The target is a DUF4387 domain-containing protein from Pseudomonadota: MTKLADITHKIRSKNAGPFWITIDIFCADEAEFERALIAADSGRVAHALGISISDLKRYNLPDIRVVKFSFPRPTIQGTRFDRDMHGASFANLIAELEVTP

The starting antibody Fv, with VH and VL each numbered sequentially, is: VH: QVQLVQSGAEVKKPGSSVKVSCKASGGTFDHLIISWVRQAPGQGLEYLGYIFPELDIERYNQKFKGRVTITADKSTSTAYMELSSLRSEDTAVYYCARNGEDGDDNTFFAYWGQGTMVTVSS VL: DVVMTQSPLSLPVTLGQPASISCRSSQSFRGSYLLRFFYWFQQRPGQSPRRLIYKVSNRDSGVPDRFSGSGSGTDFTLKISRVEAEDVGVYYCMQAFFGSPTFGQGTKLEIK

Every structure and binding effect described here is computed rather than measured.

## What does VH Arg59Tyr do?

This mutant is predicted to bind much worse than the starting design. The CDR-H2 arginine forms a salt bridge with Asp63 and rests against Ile64, both in a target loop. Tyrosine cannot supply that charge, a plausible cause of the loss, though the mutant yields no reliable structure to check.

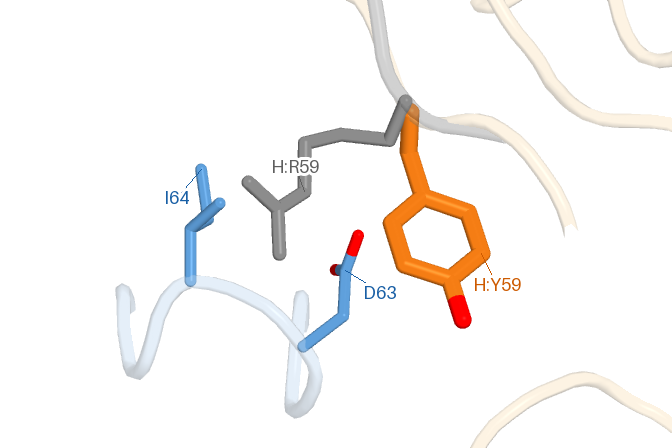
VH Arg59Tyr is overlaid on the earlier pose, with the old side chain gray, the new one orange, and target Asp63 and Ile64 blue. Here and below, any dashes link polar atoms that lie close in one sampled model; some don't hold up in repeat predictions, and the text doesn't count them.

## How does VH Ile33Trp fare?

The change is predicted to impair binding. In CDR-H1, isoleucine lies against target Tyr59, whereas tryptophan meets target Asn15, Ala16 and Gly17, with the antibody docked differently. The bulky ring may not fit the original arrangement.

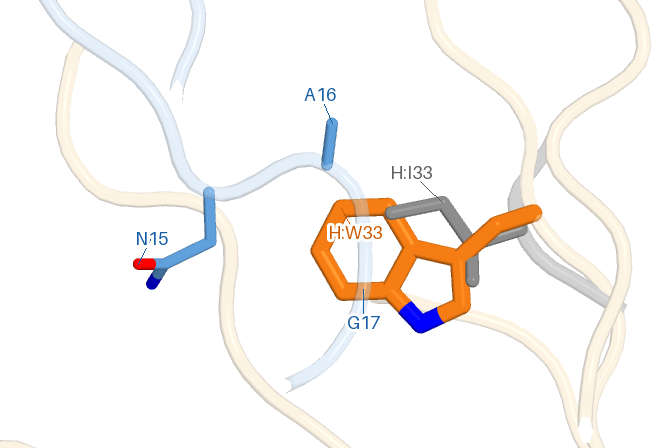
VH Ile33Trp appears near target Asn15, Ala16 and Gly17, with the old binder overlaid on the new pose.

## What about VH His31Glu?

Predicted binding is about the same, so histidine stays. It touches target Trp20 and makes a backbone hydrogen bond to target Tyr59, while glutamate only grazes Trp20. New hydrogen bonds to the target backbone from VH Arg59 and VH Asn106 may offset this loss in CDR-H1.

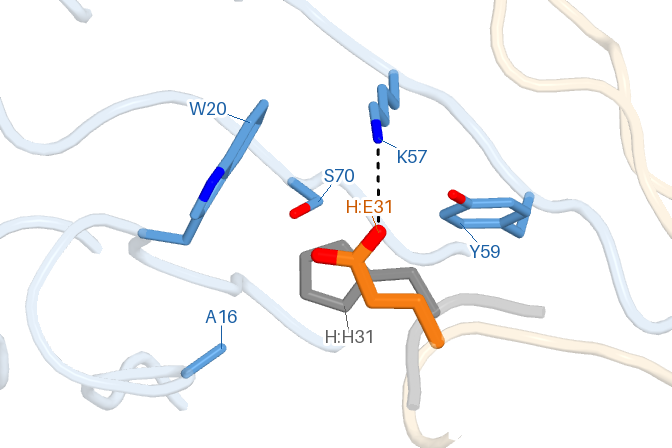
VH His31Glu is shown with target residues including Trp20 and Tyr59.

## Does VH Thr28Ile matter?

The mutant is predicted to bind better and becomes the incumbent, the design that later changes build on. This CDR-H1 position trades a hydroxyl for more hydrocarbon, but neither residue holds a steady contact with the target, so the contacts leave the gain unexplained.

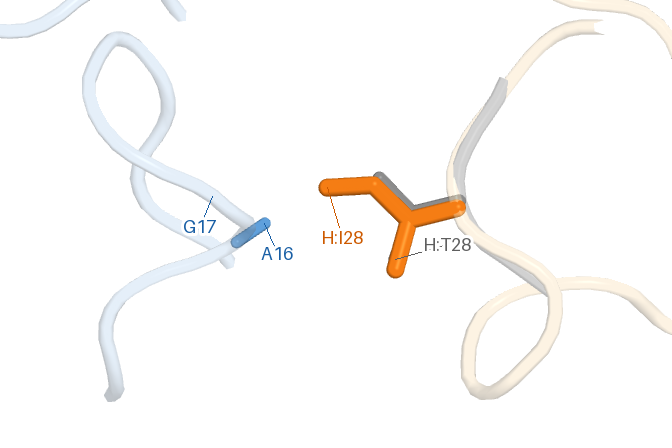
VH Thr28Ile appears near target Ala16 and Gly17, with the old binder overlaid on the new pose.

## What about VH Leu55Asp + VH Ile57Tyr + VL Tyr33Asn?

Together they leave predicted binding essentially unchanged, and none is kept. In CDR-H2, aspartate replaces leucine's glancing contacts with salt bridges to target Lys14 and Lys68, though close to target Asp24, and tyrosine keeps isoleucine's contact with target Ile64. Meanwhile, VH Glu54 loses its own bridge to Lys68. In CDR-L1, asparagine bonds to the backbone of target Glu34 but covers less helix than tyrosine. Gains and losses may cancel.

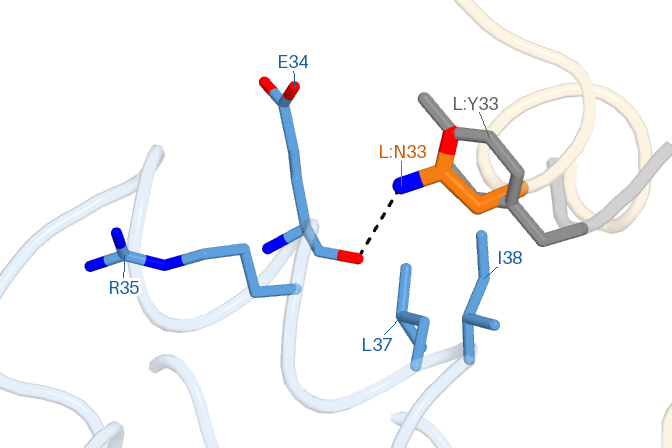
VL Tyr33Asn is shown with target Glu34, Arg35, Leu37 and Ile38.

## And VH Arg59Lys + VH Thr107Trp + VL Tyr33Phe?

This combination is predicted to impair binding severely, and no dependable pose emerges. Lysine shortens the charged partner of target Asp63, tryptophan replaces a CDR-H3 threonine bonded to the backbone of target Asn60, and phenylalanine lacks a hydroxyl for target Glu34. Any of these could contribute.

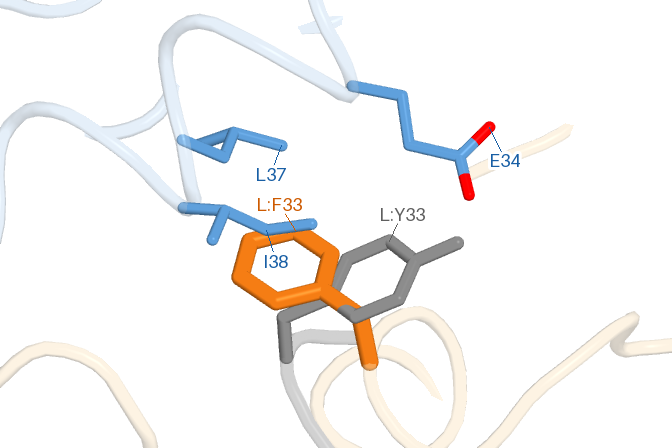
VL Tyr33Phe is shown with target Glu34, Leu37 and Ile38.

## What does VL Phe37Tyr do?

The mutant is predicted to bind worse than the incumbent. This CDR-L1 phenylalanine nestles among target Phe33, Leu37, Asn60 and Pro62, and tyrosine retains only Leu37 and Pro62. A hydroxyl seems ill suited to this largely nonpolar patch. Farther off, VH Glu54 loses its salt bridge.

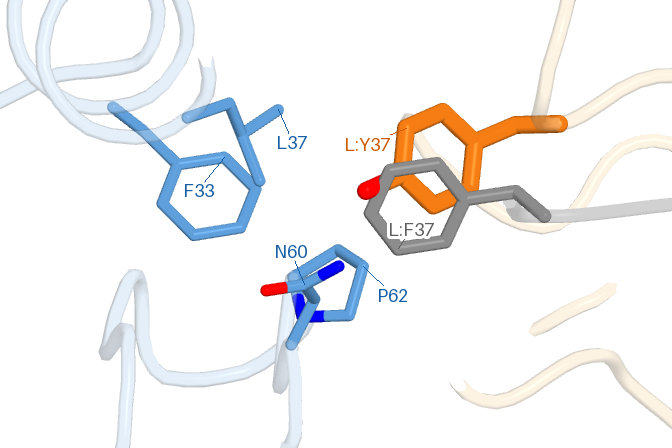
VL Phe37Tyr is shown with target Phe33, Leu37, Asn60 and Pro62.

## How does VH Glu54Tyr fare?

It is predicted to impair binding. The CDR-H2 glutamate hydrogen-bonds to target Thr22 and pairs with target Lys68. Tyrosine lies against both, and target Ala16, but makes neither polar interaction. Packing appears to be a poor substitute for charge here.

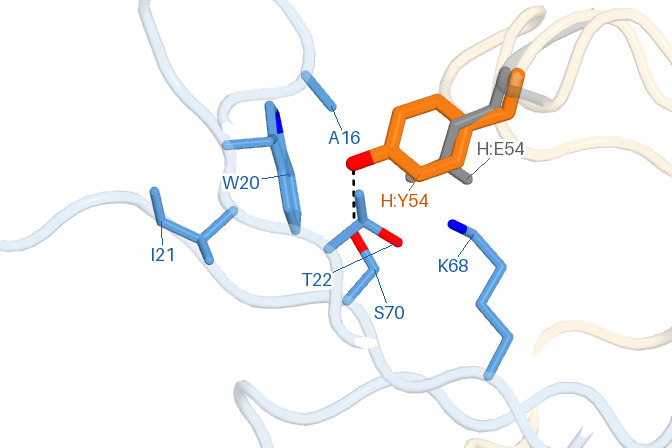
VH Glu54Tyr appears near target Ala16, Thr22 and Lys68, with the old binder overlaid on the new pose.

## What happens with VH Phe52Asn?

Binding is predicted to be much worse. The CDR-H2 phenylalanine leans on Leu61 and Lys68 in the target's strands. Small, polar asparagine probably cannot replace that surface, although the mutant's pose is too uncertain to tell.

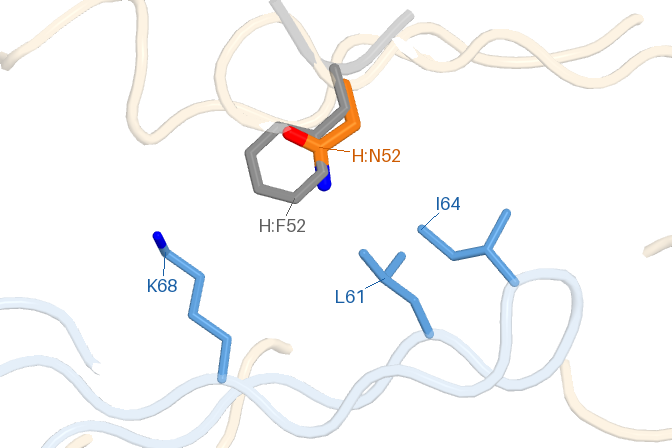
VH Phe52Asn is overlaid on the earlier pose beside target Leu61, Ile64 and Lys68.

## Does VH Tyr50Asn matter?

This mutant is predicted to bind worse. The CDR-H2 tyrosine both presses against target Asp63 and hydrogen-bonds to it. Asparagine can also donate hydrogen bonds, but it scarcely reaches the aspartate, suggesting that length counts here.

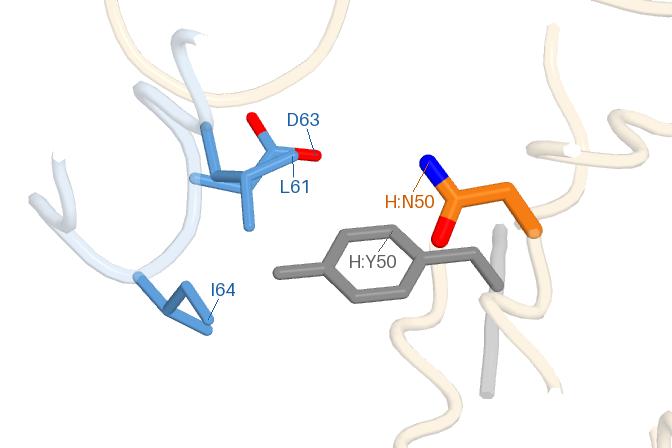
VH Tyr50Asn is shown with target Leu61, Asp63 and Ile64.

## What about VH Glu54Asp?

The change is predicted to improve binding and joins VH Thr28Ile in the incumbent. Aspartate gives up the hydrogen bond to target Thr22 but keeps the bridge to target Lys68, adding a salt bridge and a backbone hydrogen bond with target Lys14. Both acids sit near the like charge of target Asp24. Unlike tyrosine, aspartate preserves the charge, and its shorter reach may place it better.

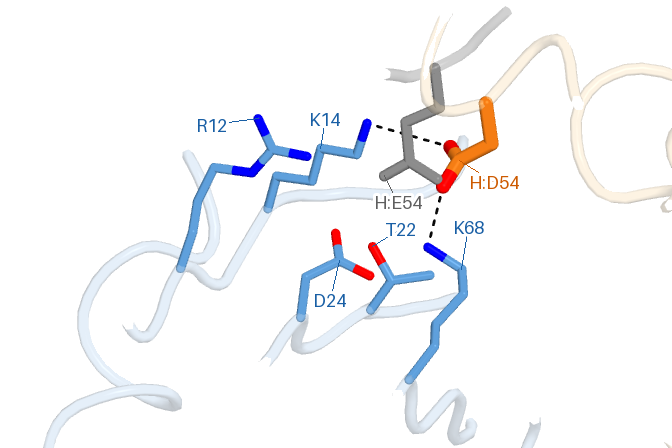
VH Glu54Asp is shown with target Lys14, Thr22, Asp24 and Lys68.

## How does VL Phe37Ser fare?

It is predicted to bind far worse. Serine keeps no stable contact with the target, abandoning the patch around target Phe33, Leu37 and Pro62. Taken with the tyrosine result, this suggests the site needs both bulk and a nonpolar tip.

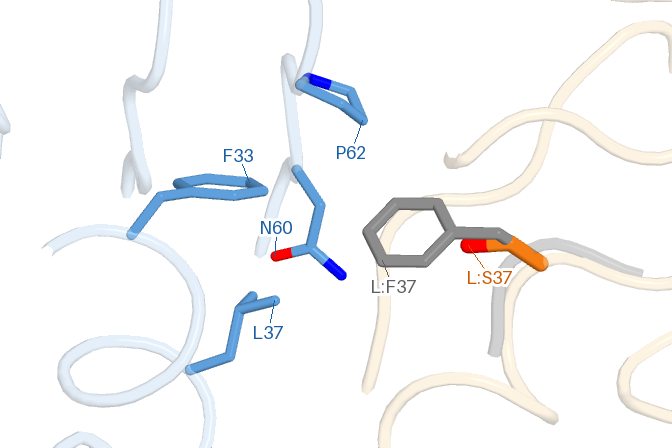
VL Phe37Ser is shown with target Phe33, Leu37, Asn60 and Pro62.

## What does VH Ile57Phe do?

The swap is predicted to impair binding. Both CDR-H2 side chains touch target Ile64, so the local contact offers no explanation. VH Asp54 loses its backbone hydrogen bond to target Lys14, hinting that the ring shifts its neighbors.

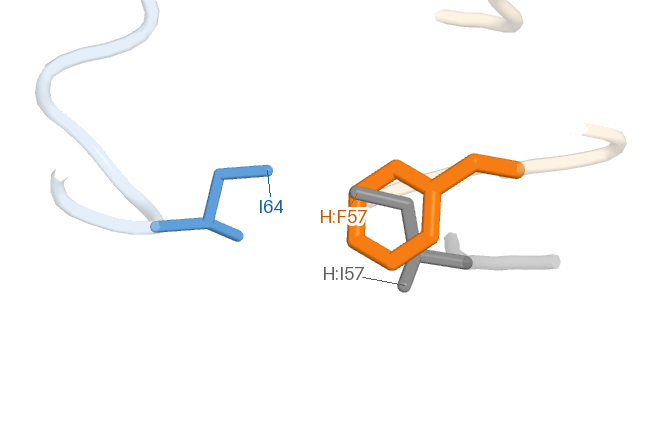
VH Ile57Phe is shown with target Ile64.

## Does VH Glu101Gln matter?

Predicted binding hardly moves, and the incumbent stands. Either CDR-H3 residue makes a backbone hydrogen bond to target Lys57, which apparently does not depend on the charge.

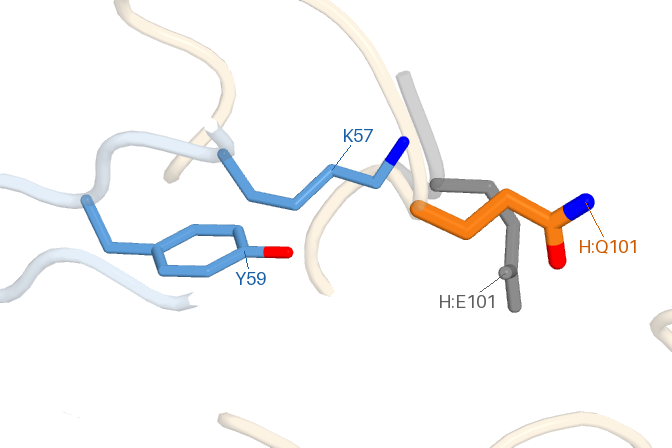
VH Glu101Gln is shown with target Lys57 and Tyr59.

## What about VH Leu55Glu + VL Leu34Arg + VL Phe97Ser?

The trio is predicted to bind much worse. Where the leucines only brush the target, glutamate bridges to target Arg12, Lys14 and Lys68, and the CDR-L1 arginine to target Glu30. In CDR-L3, however, serine forfeits phenylalanine's contacts with target Glu30, Phe33, Glu34 and Pro62. That loss may outweigh the new salt bridges, but no change is tested alone.

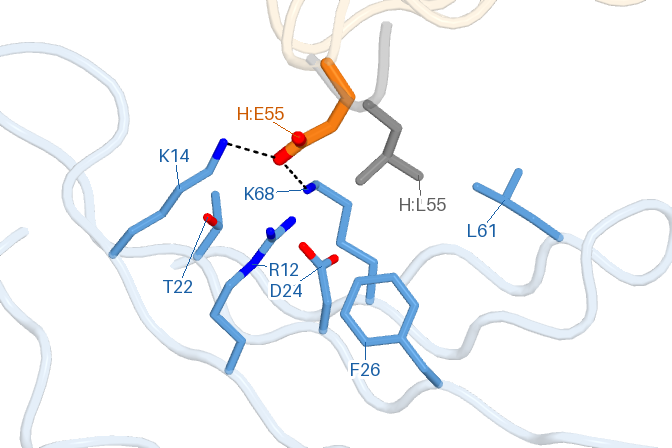
VH Leu55Glu is shown with target residues including Arg12, Lys14, Asp24 and Lys68.

## And VH Asp104Val + VH Asn106Ala + VL Gly31Arg?

This mutant is predicted to bind better, and all three changes enter the incumbent. In CDR-H3, aspartate's hydrogen bond to target Ser42 and salt bridge with target Arg58 give way to valine's nonpolar contacts with target Ile53 and Leu56, plus a backbone bond to Arg58. Alanine retains asparagine's backbone bond to the same arginine and settles against target Tyr59. The CDR-L1 arginine only skims target Glu34, where glycine has no lasting contact. Hydrophobic packing is a plausible source of the gain, though the credit belongs to the set.

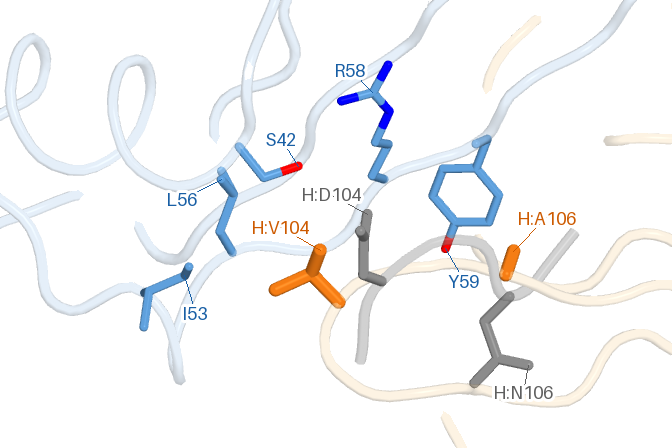
VH Asp104Val + VH Asn106Ala are shown with target Ser42, Ile53, Leu56, Arg58 and Tyr59.

## What about VH Tyr50Ile + VH Ala106Leu + VL Ala96Met?

These changes are predicted to impair binding greatly. Isoleucine, like asparagine before it, loses tyrosine's hold on target Asp63. Leucine keeps alanine's contacts with target Arg58 and Tyr59, and the CDR-L3 position merely grazes target Pro62 either way. Losing tyrosine probably contributes, but the added bulk elsewhere may too.

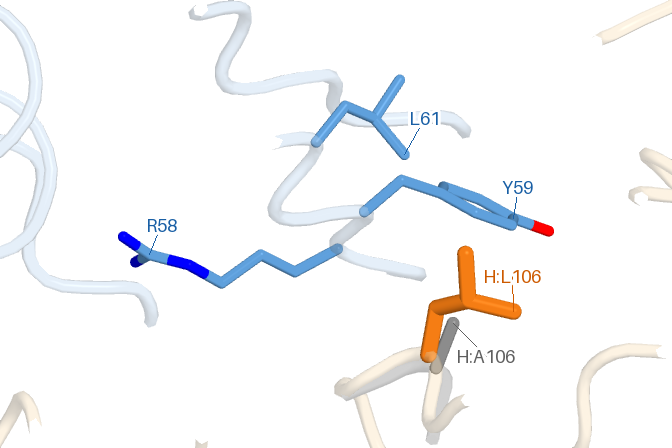
VH Ala106Leu is shown with target Arg58, Tyr59 and Leu61.

## What does this target want?

The best design carries VH Thr28Ile + VH Glu54Asp + VH Asp104Val + VH Asn106Ala + VL Gly31Arg. It is predicted to bind far better than the start, with a confidently modelled interface.

Its sequence is: VH: QVQLVQSGAEVKKPGSSVKVSCKASGGIFDHLIISWVRQAPGQGLEYLGYIFPDLDIERYNQKFKGRVTITADKSTSTAYMELSSLRSEDTAVYYCARNGEDGVDATFFAYWGQGTMVTVSS VL: DVVMTQSPLSLPVTLGQPASISCRSSQSFRRSYLLRFFYWFQQRPGQSPRRLIYKVSNRDSGVPDRFSGSGSGTDFTLKISRVEAEDVGVYYCMQAFFGSPTFGQGTKLEIK

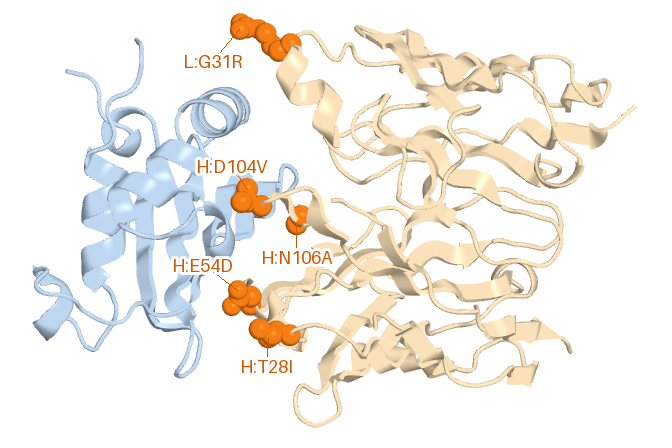
The final complex shows the target in pale blue, the binder in pale orange, and side chains that differ from the start as orange spheres.

The predictions favor keeping VH Tyr50 and VH Arg59 as long hydrogen-bonding and charged partners for target Asp63. Along the target's strands, they favor an aromatic VH Phe52 and a short acid, VH Asp54, beside target Lys68. The target's helical face and Pro62 suit the nonpolar ring of VL Phe37 and, judging from a combined mutant, VL Phe97.

Small hydrophobic residues at VH 104 and 106 look favorable, though they are tested only together and alongside VL Arg31. So does VH Ile28, which reaches target Trp20 in the final model. The predictions argue against replacing the interface's aromatic rings with small polar residues, putting tyrosine in place of the charges at VH 54 and 59, or introducing tryptophan at VH 33 or phenylalanine at VH 57. Extra salt bridges are no guarantee of better predicted binding.